Editing a Minibinder Against a Cupin Domain

The target was a cupin type-2 domain-containing protein from Actinomycetes, and the starting design was a helical minibinder of 92 residues. All structures were computed, and all effects on binding were predicted from those structures rather than measured.

Target sequence: MSPIDLFDRAVHLLPDGTVESGERRMATDGGGWQLAVFHVDSDADVHAEHWEMHPASDEAVCCLRGSLRLYLRPDIAGAPETTVHLTAGTAFLVPRRRWHRFELDEPSDIMSIGLRGGTRQEPV

Starting design: NEEEEEELLEEVKSQYSFLESKAKHVIKRIKKSPKLSKKTKKKKIKEIKKDMVSLKKAYKKVLKNPKAFAKEFFKKADSLLSKLITFINKHL

The two are predicted to dock like this:
Amino acid sequence: MSPIDLFDRAVHLLPDGTVESGERRMATDGGGWQLAVFHVDSDADVHAEHWEMHPASDEAVCCLRGSLRLYLRPDIAGAPETTVHLTAGTAFLVPRRRWHRFELDEPSDIMSIGLRGGTRQEPV
Amino acid sequence: NEEEEEELLEEVKSQYSFLESKAKHVIKRIKKSPKLSKKTKKKKIKEIKKDMVSLKKAYKKVLKNPKAFAKEFFKKADSLLSKLITFINKHL
Repeated sequence: MSPIDLFDRAVHLLPDGTVESGERRMATDGGGWQLAVFHVDSDADVHAEHWEMHPASDEAVCCLRGSLRLYLRPDIAGAPETTVHLTAGTAFLVPRRRWHRFELDEPSDIMSIGLRGGTRQEPV
Repeated sequence: NEEEEEELLEEVKSQYSFLESKAKHVIKRIKKSPKLSKKTKKKKIKEIKKDMVSLKKAYKKVLKNPKAFAKEFFKKADSLLSKLITFINKHL
């Protein structure tokens, strides 16, 4: 068995304990949790002009290399926006159904772990 | 159920708009890339445009019959987005 190239494929963790490689799923239900890696060089690569939300699970957003900011959109009108700074070796746990977006400080490698079924985007 | 259909249509419209934006961004990145040959740039841009035509056809079906065609649309949109992200990961 060969190592999986994470920039090419995702890792899928199925409810029965099976772990396999597969195509990256972005908004469809794959039957299990997905570990996916993204190489990003600019705000456009992380879709900085869009909020994103995952209804199916909390999400671990991990910075493997570089530096970026994660913004949580307020749930309640007038509430303060949350800003999280992620640097290499750190992660933030985004609660399910929370709208979030990213901006880069520099080129980065990001790892996402979550259930991506039902994922939605909205313009800023 | 009119409410469910309207909500589904808004989700489809939002996702289609997002994919248009992403595809345009990736095409721009490809054109400016110093790492890719002229042949690769032309081939990949043509492929992305063809995929967007296919997605637009699926989108039009959803506009006429949302419940019948939404699943097919989301599957095509997801596949296209995955391919665009993989190309960035590996080649840009």

The binder met the target with its first and third helices. On helix 1, E11 and S14 lay by target R120 and Q121, F18 rested against target H47, H50 and Q121, and K22, H25 and R29 reached the stretch from target D41 to H47. On helix 3, D78, L81, S82, I85 and T86 followed the target loop from R24 to T28, while N89 and K90 sat near target F7, with N89 also reaching the strand from V37 to H39. Each candidate below was made from the best design so far, called the template, and compared with it. Edits always refer to binder residues.

1. The edit S33->N changed a loop residue that had no steady contact with the target. Versus the template, the candidate was predicted to be the stronger binder, and it became the new template. N33 made no steady contact either, although binder S82 gained hydrogen bonds to target R24. Any effect of the edit was presumably indirect.

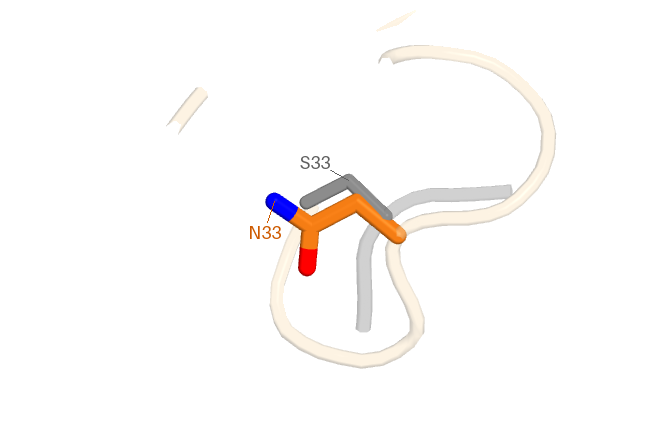
S33->N, with no target residue near enough to draw; in the close-ups, old side chains are gray, new ones orange and target residues blue. These views use one predicted model apiece and draw its polar contacts as dashes; a bond that most other predictions lack is treated as absent in the text.

2. The edits R29->K/D78->N/I85->V spanned both contacting helices. R29 had formed salt bridges with target D41 and D45, and I85 had touched target R24, M26 and F38. D78 had lain along target R25, M26 and T28, hydrogen-bonding to the backbone of M26 and A27 and to T28. Once the edits were made, the predicted interaction was undermined, and the template stood. K29 kept the salt bridges, V85 lost target M26, and N78 lost the bonds to target A27 and T28. An amide probably replaced a carboxylate poorly beside backbone NH groups, though no edit was isolated.

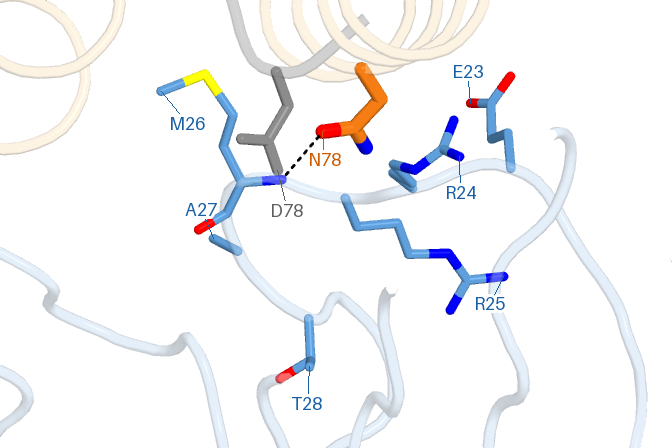
D78->N beside target residues E23 through T28.

3. In F18->T/N89->L/K90->M, the first edit removed the ring lying against target H47, H50 and Q121. N89 had hydrogen-bonded to the backbone of target F7, V37 and H39, and K90 had paired with target D5. The model suggested that these edits left affinity far lower than before, and they were dropped. The binder sat differently, with T18 against target E49, L89 by target R24, M26 and F38, and M90 against target R24. Losing an aromatic surface, a hydrogen-bonding amide and a charge together probably unseated it.

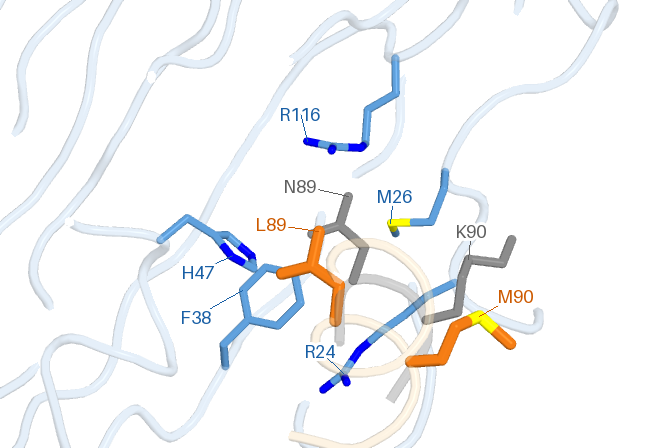
N89->L/K90->M near target R24, M26 and F38, with the template laid onto the candidate's pose.

4. The edit E10->D shortened a helix 1 residue that made no steady target contact. With this edit, engagement was expected to be preserved, and the template stayed. D10 also remained clear of the target and carried the same charge, so the interface probably changed little.

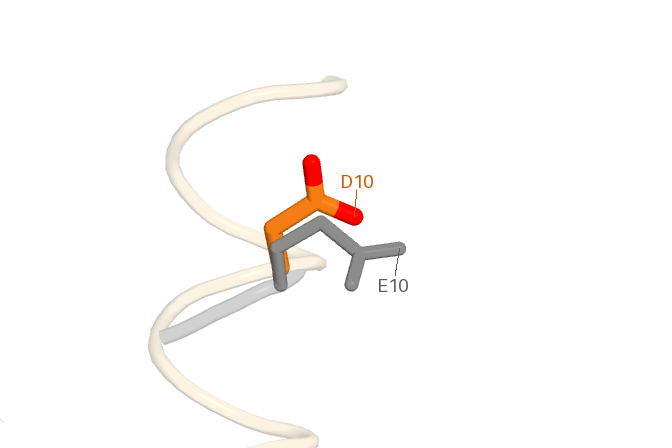
E10->D, with no target residue near enough to draw.

5. The edit S82->K replaced a small helix 3 residue that touched and hydrogen-bonded to target R24. Versus the template, the candidate was probably a much weaker binder, and it was set aside. K82 formed a salt bridge with target E23 but lost target R24, as did binder T86. A long, positive side chain likely made a poor neighbor for that arginine, and the new ion pair did not appear to compensate.

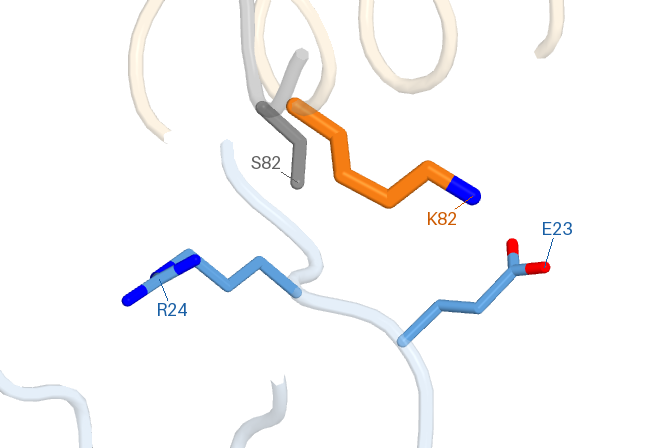
S82->K beside target E23 and R24.

6. The edit S82->D gave the same serine beside target R24 a negative charge instead. Once it was made, the predicted interaction was preserved, and the template was retained. D82 hydrogen-bonded to target R24 and added a salt bridge with it, but also came close to the like charge of target E23. Attraction and repulsion may have roughly canceled.

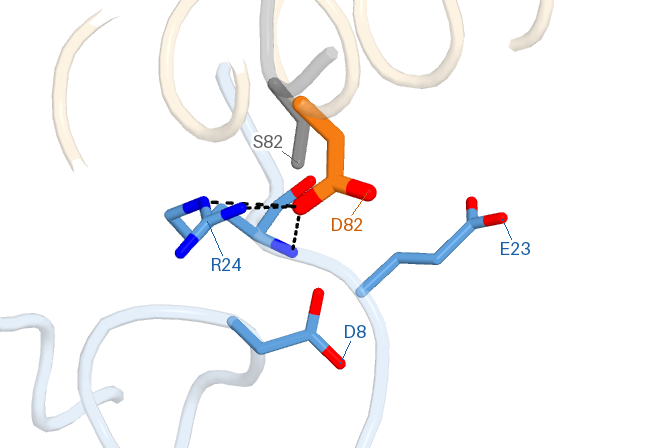
S82->D with target D8, E23 and R24.

7. The edit K67->F put an aromatic ring on helix 3, where the lysine had no steady target contact. The model suggested that affinity stayed where it was, and the edit was not kept. F67 found no partner on the target, so its hydrophobic surface presumably added nothing to the interface.

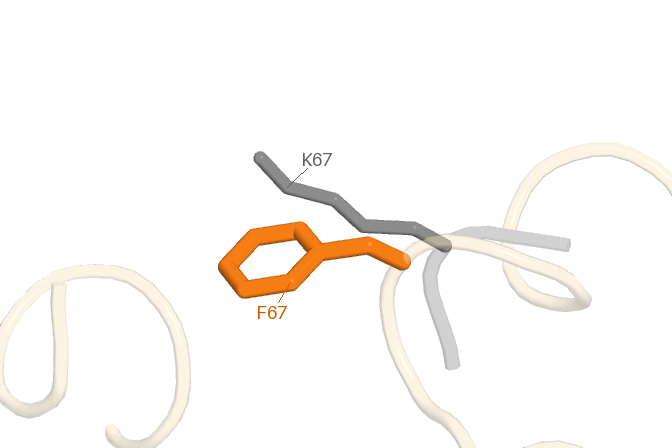
K67->F, with no target residue near enough to draw.

8. The edit I88->L moved the branch point of a helix 3 side chain resting against target D45. With this edit, engagement was expected to be impaired, and the template stood. L88 only grazed target H39 and D45. Because the two residues are isomers of similar hydrophobicity, shape was the likely cause.

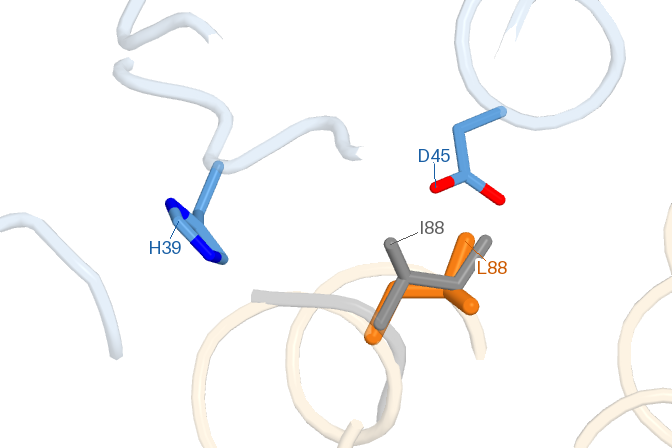
I88->L beside target H39 and D45.

9. The edit H91->L replaced a histidine near the end of helix 3 that touched and hydrogen-bonded to target H39. Versus the template, the candidate was probably an equally good binder, and it was not carried forward. L91 had no steady contact, which suggested that this bond at the edge of the interface contributed little.

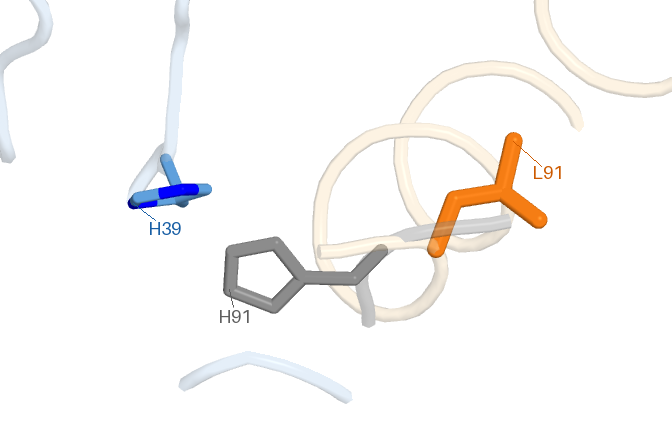
H91->L beside target H39.

10. The edit N89->Y replaced the asparagine that bonded to the backbone of target F7, V37 and H39 and lay against F7 and F38. Once it was made, the predicted interaction was severely undermined, and the edit was discarded. Y89 touched target F7 and H39 but made none of those bonds. Binder S82 also lost its bonds to target R24, and binder K90 traded target D5 for D8. A compact amide can both donate and accept hydrogen bonds with nearby backbone, an arrangement the bulky ring probably could not reproduce.

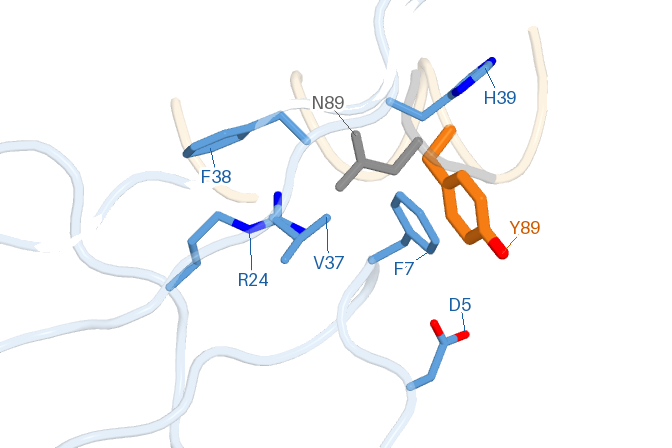
N89->Y among target D5, F7, R24, V37, F38 and H39.

11. The edit R29->H replaced the helix 1 arginine paired with target D41 and D45. The model suggested that affinity remained where it was, so the template stayed. H29 made no steady contact. The lost salt bridges may have been worth little because water competes effectively for exposed charges.

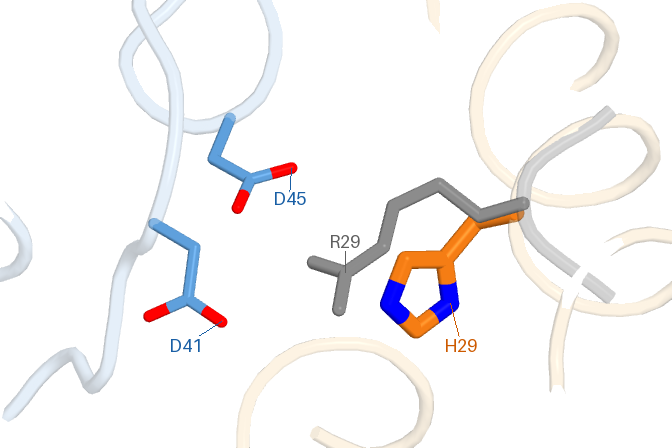
R29->H with target D41 and D45.

12. The edits E11->D/T86->L/N89->L altered the residue touching target R120, a hydrogen-bonding partner of target R24, and the asparagine bonded to target F7, V37 and H39. With these edits, engagement was expected to be greatly impaired, and none was kept. The binder could not be placed reliably, so its new contacts were unknown. Leucine side chains cannot form hydrogen bonds, and the result fit the earlier replacements of N89, although blame could not be assigned to one edit.

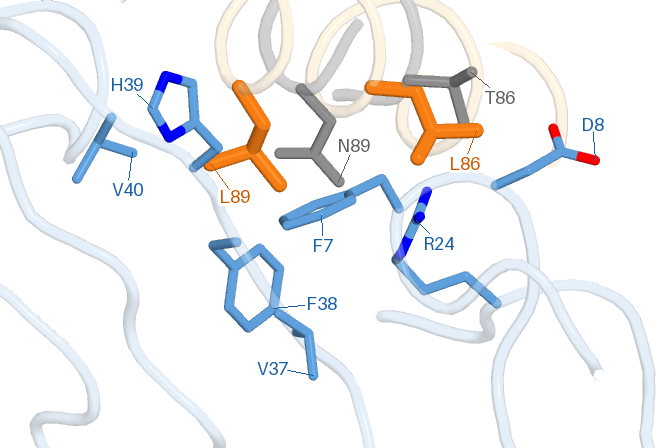
T86->L/N89->L near target F7, R24, F38 and H39, with the candidate laid onto the template's pose.

13. The edit D78->M replaced the aspartate hydrogen-bonded to target M26, A27 and T28. Versus the template, the candidate was probably a far weaker binder, and it was dropped. M78 merely brushed target M26 and A27, and binder S82 lost its bonds to target R24. This loop apparently needed a short hydrogen-bond acceptor, whose loss may have loosened the next helical turn as well.

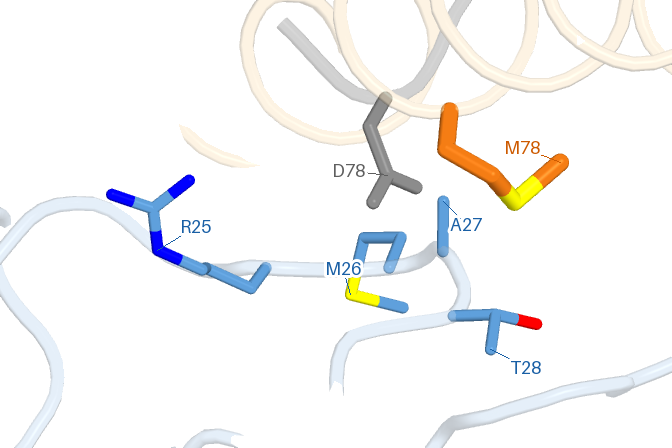
D78->M beside target R25, M26, A27 and T28.

14. In Q15->S/H25->I/D78->W, Q15 had only skimmed target A27 and Q121, H25 had touched target A44 and bonded to D45, and D78 had held the target loop from R25 to T28. Once the edits were made, the predicted interaction was badly undermined, and the template stood. No dependable placement of the binder emerged. Since replacing D78 alone had been costly, the large tryptophan was a plausible cause, though the other edits may have contributed.

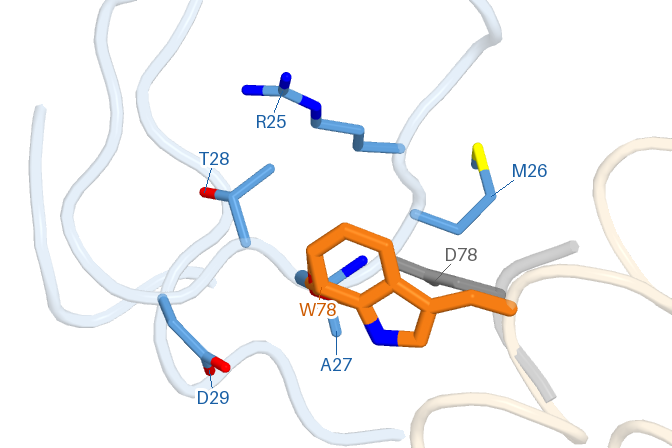
D78->W beside target residues R25 through D29.

15. The edit E11->D, now made alone, shortened the helix 1 residue lying against target R120. The model suggested that affinity was unchanged, and the edit was not adopted. D11 still touched target R120 and formed a salt bridge with it. Either acid seemed to suit the arginine, which pointed to the two leucines as the likelier trouble in candidate 12.

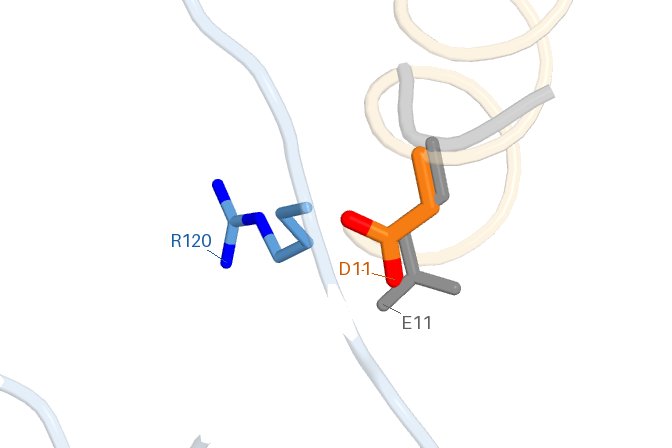
E11->D beside target R120.

16. The edits L81->Y/S82->D/I85->V reshaped the middle of helix 3. L81 had touched target M26, S82 had bonded to target R24, and I85 had touched target R24, M26 and F38. With these edits, engagement was expected to be enhanced, and the candidate became the template. Y81 spread across target R24, R25 and M26, while D82 formed a salt bridge with R24. V85 kept target R24 and F38 but left M26, which binder Q15 and F18 now reached. Since S82->D alone had been neutral, the broader ring was a plausible source of the gain, but the smaller valine or the combination could also have been responsible.

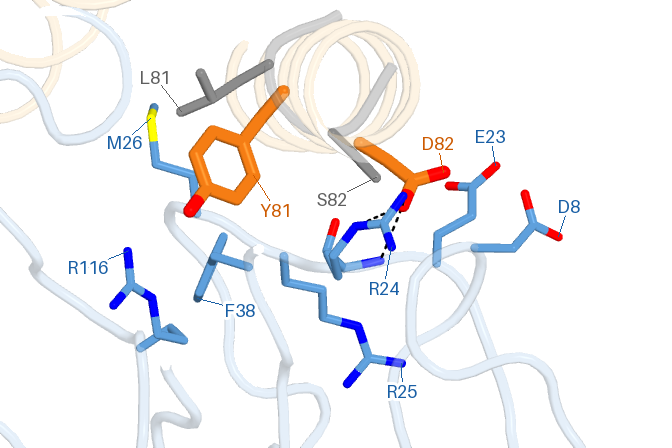
L81->Y/S82->D near target E23, R24, R25, M26 and F38.

17. The edit S14->N enlarged a helix 1 residue that touched target R120 and hydrogen-bonded to Q121. Versus the template, the candidate was probably an equally good binder, and it was not kept. N14 still touched target R120 and bonded to the backbone of T119, while binder Q15 lost its own bond there. The exchange of polar contacts apparently brought no net gain.

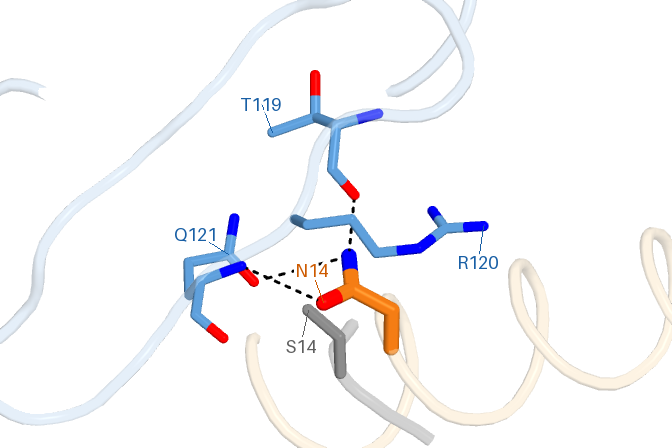
S14->N beside target T119, R120 and Q121.

18. The edit S79->H enlarged a helix 3 residue that had scarcely reached target E23. Once it was made, the predicted interaction was preserved, and the template stayed. H79 hydrogen-bonded to target E23, but such a peripheral bond probably did little more than replace one with water.

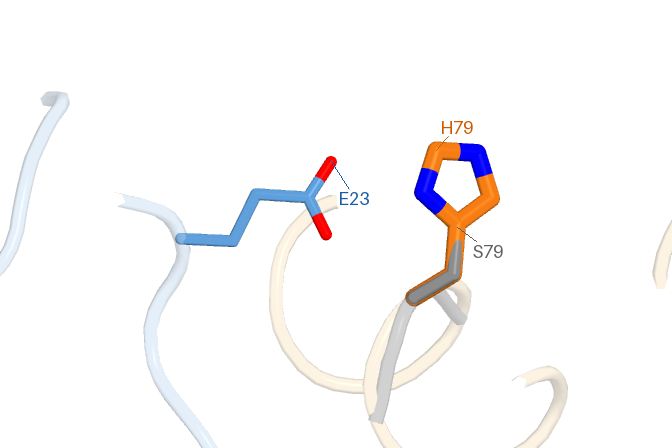
S79->H beside target E23.

The best design was candidate 16, carrying S33->N/L81->Y/S82->D/I85->V. It was predicted to bind far better than the starting design, with a confidently modeled interface.

Final design: NEEEEEELLEEVKSQYSFLESKAKHVIKRIKKNPKLSKKTKKKKIKEIKKDMVSLKKAYKKVLKNPKAFAKEFFKKADSLYDKLVTFINKHL

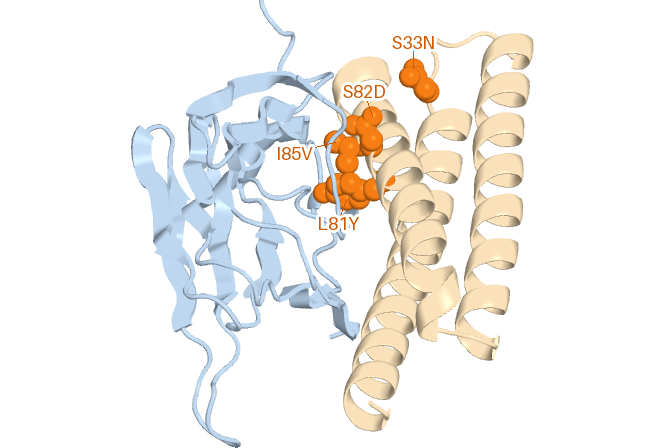
The final complex, with the target pale blue, the binder pale orange and the side chains that differ from the start shown as orange spheres.

Against this target, the predictions favored short polar side chains matched to exposed backbone: binder D78 at target M26, A27 and T28, and binder N89 at target F7, V37 and H39. Between these anchors, they favored serine or aspartate at binder position 82 beside target R24, and isoleucine at 88 against target D45. Binder Y81 and V85, favored together with D82, covered target R24, R25, M26 and F38. On helix 1, the aromatic F18 lay against target M26, H47, H50 and Q121, though it was never edited alone. Either acid served at binder position 11, as did serine or asparagine at 14, while polar contacts from 29, 79 and 91 made little predicted difference. The predictions argued against bulky or nonpolar replacements at binder positions 78 and 89, lysine at 82, and leucine at 88.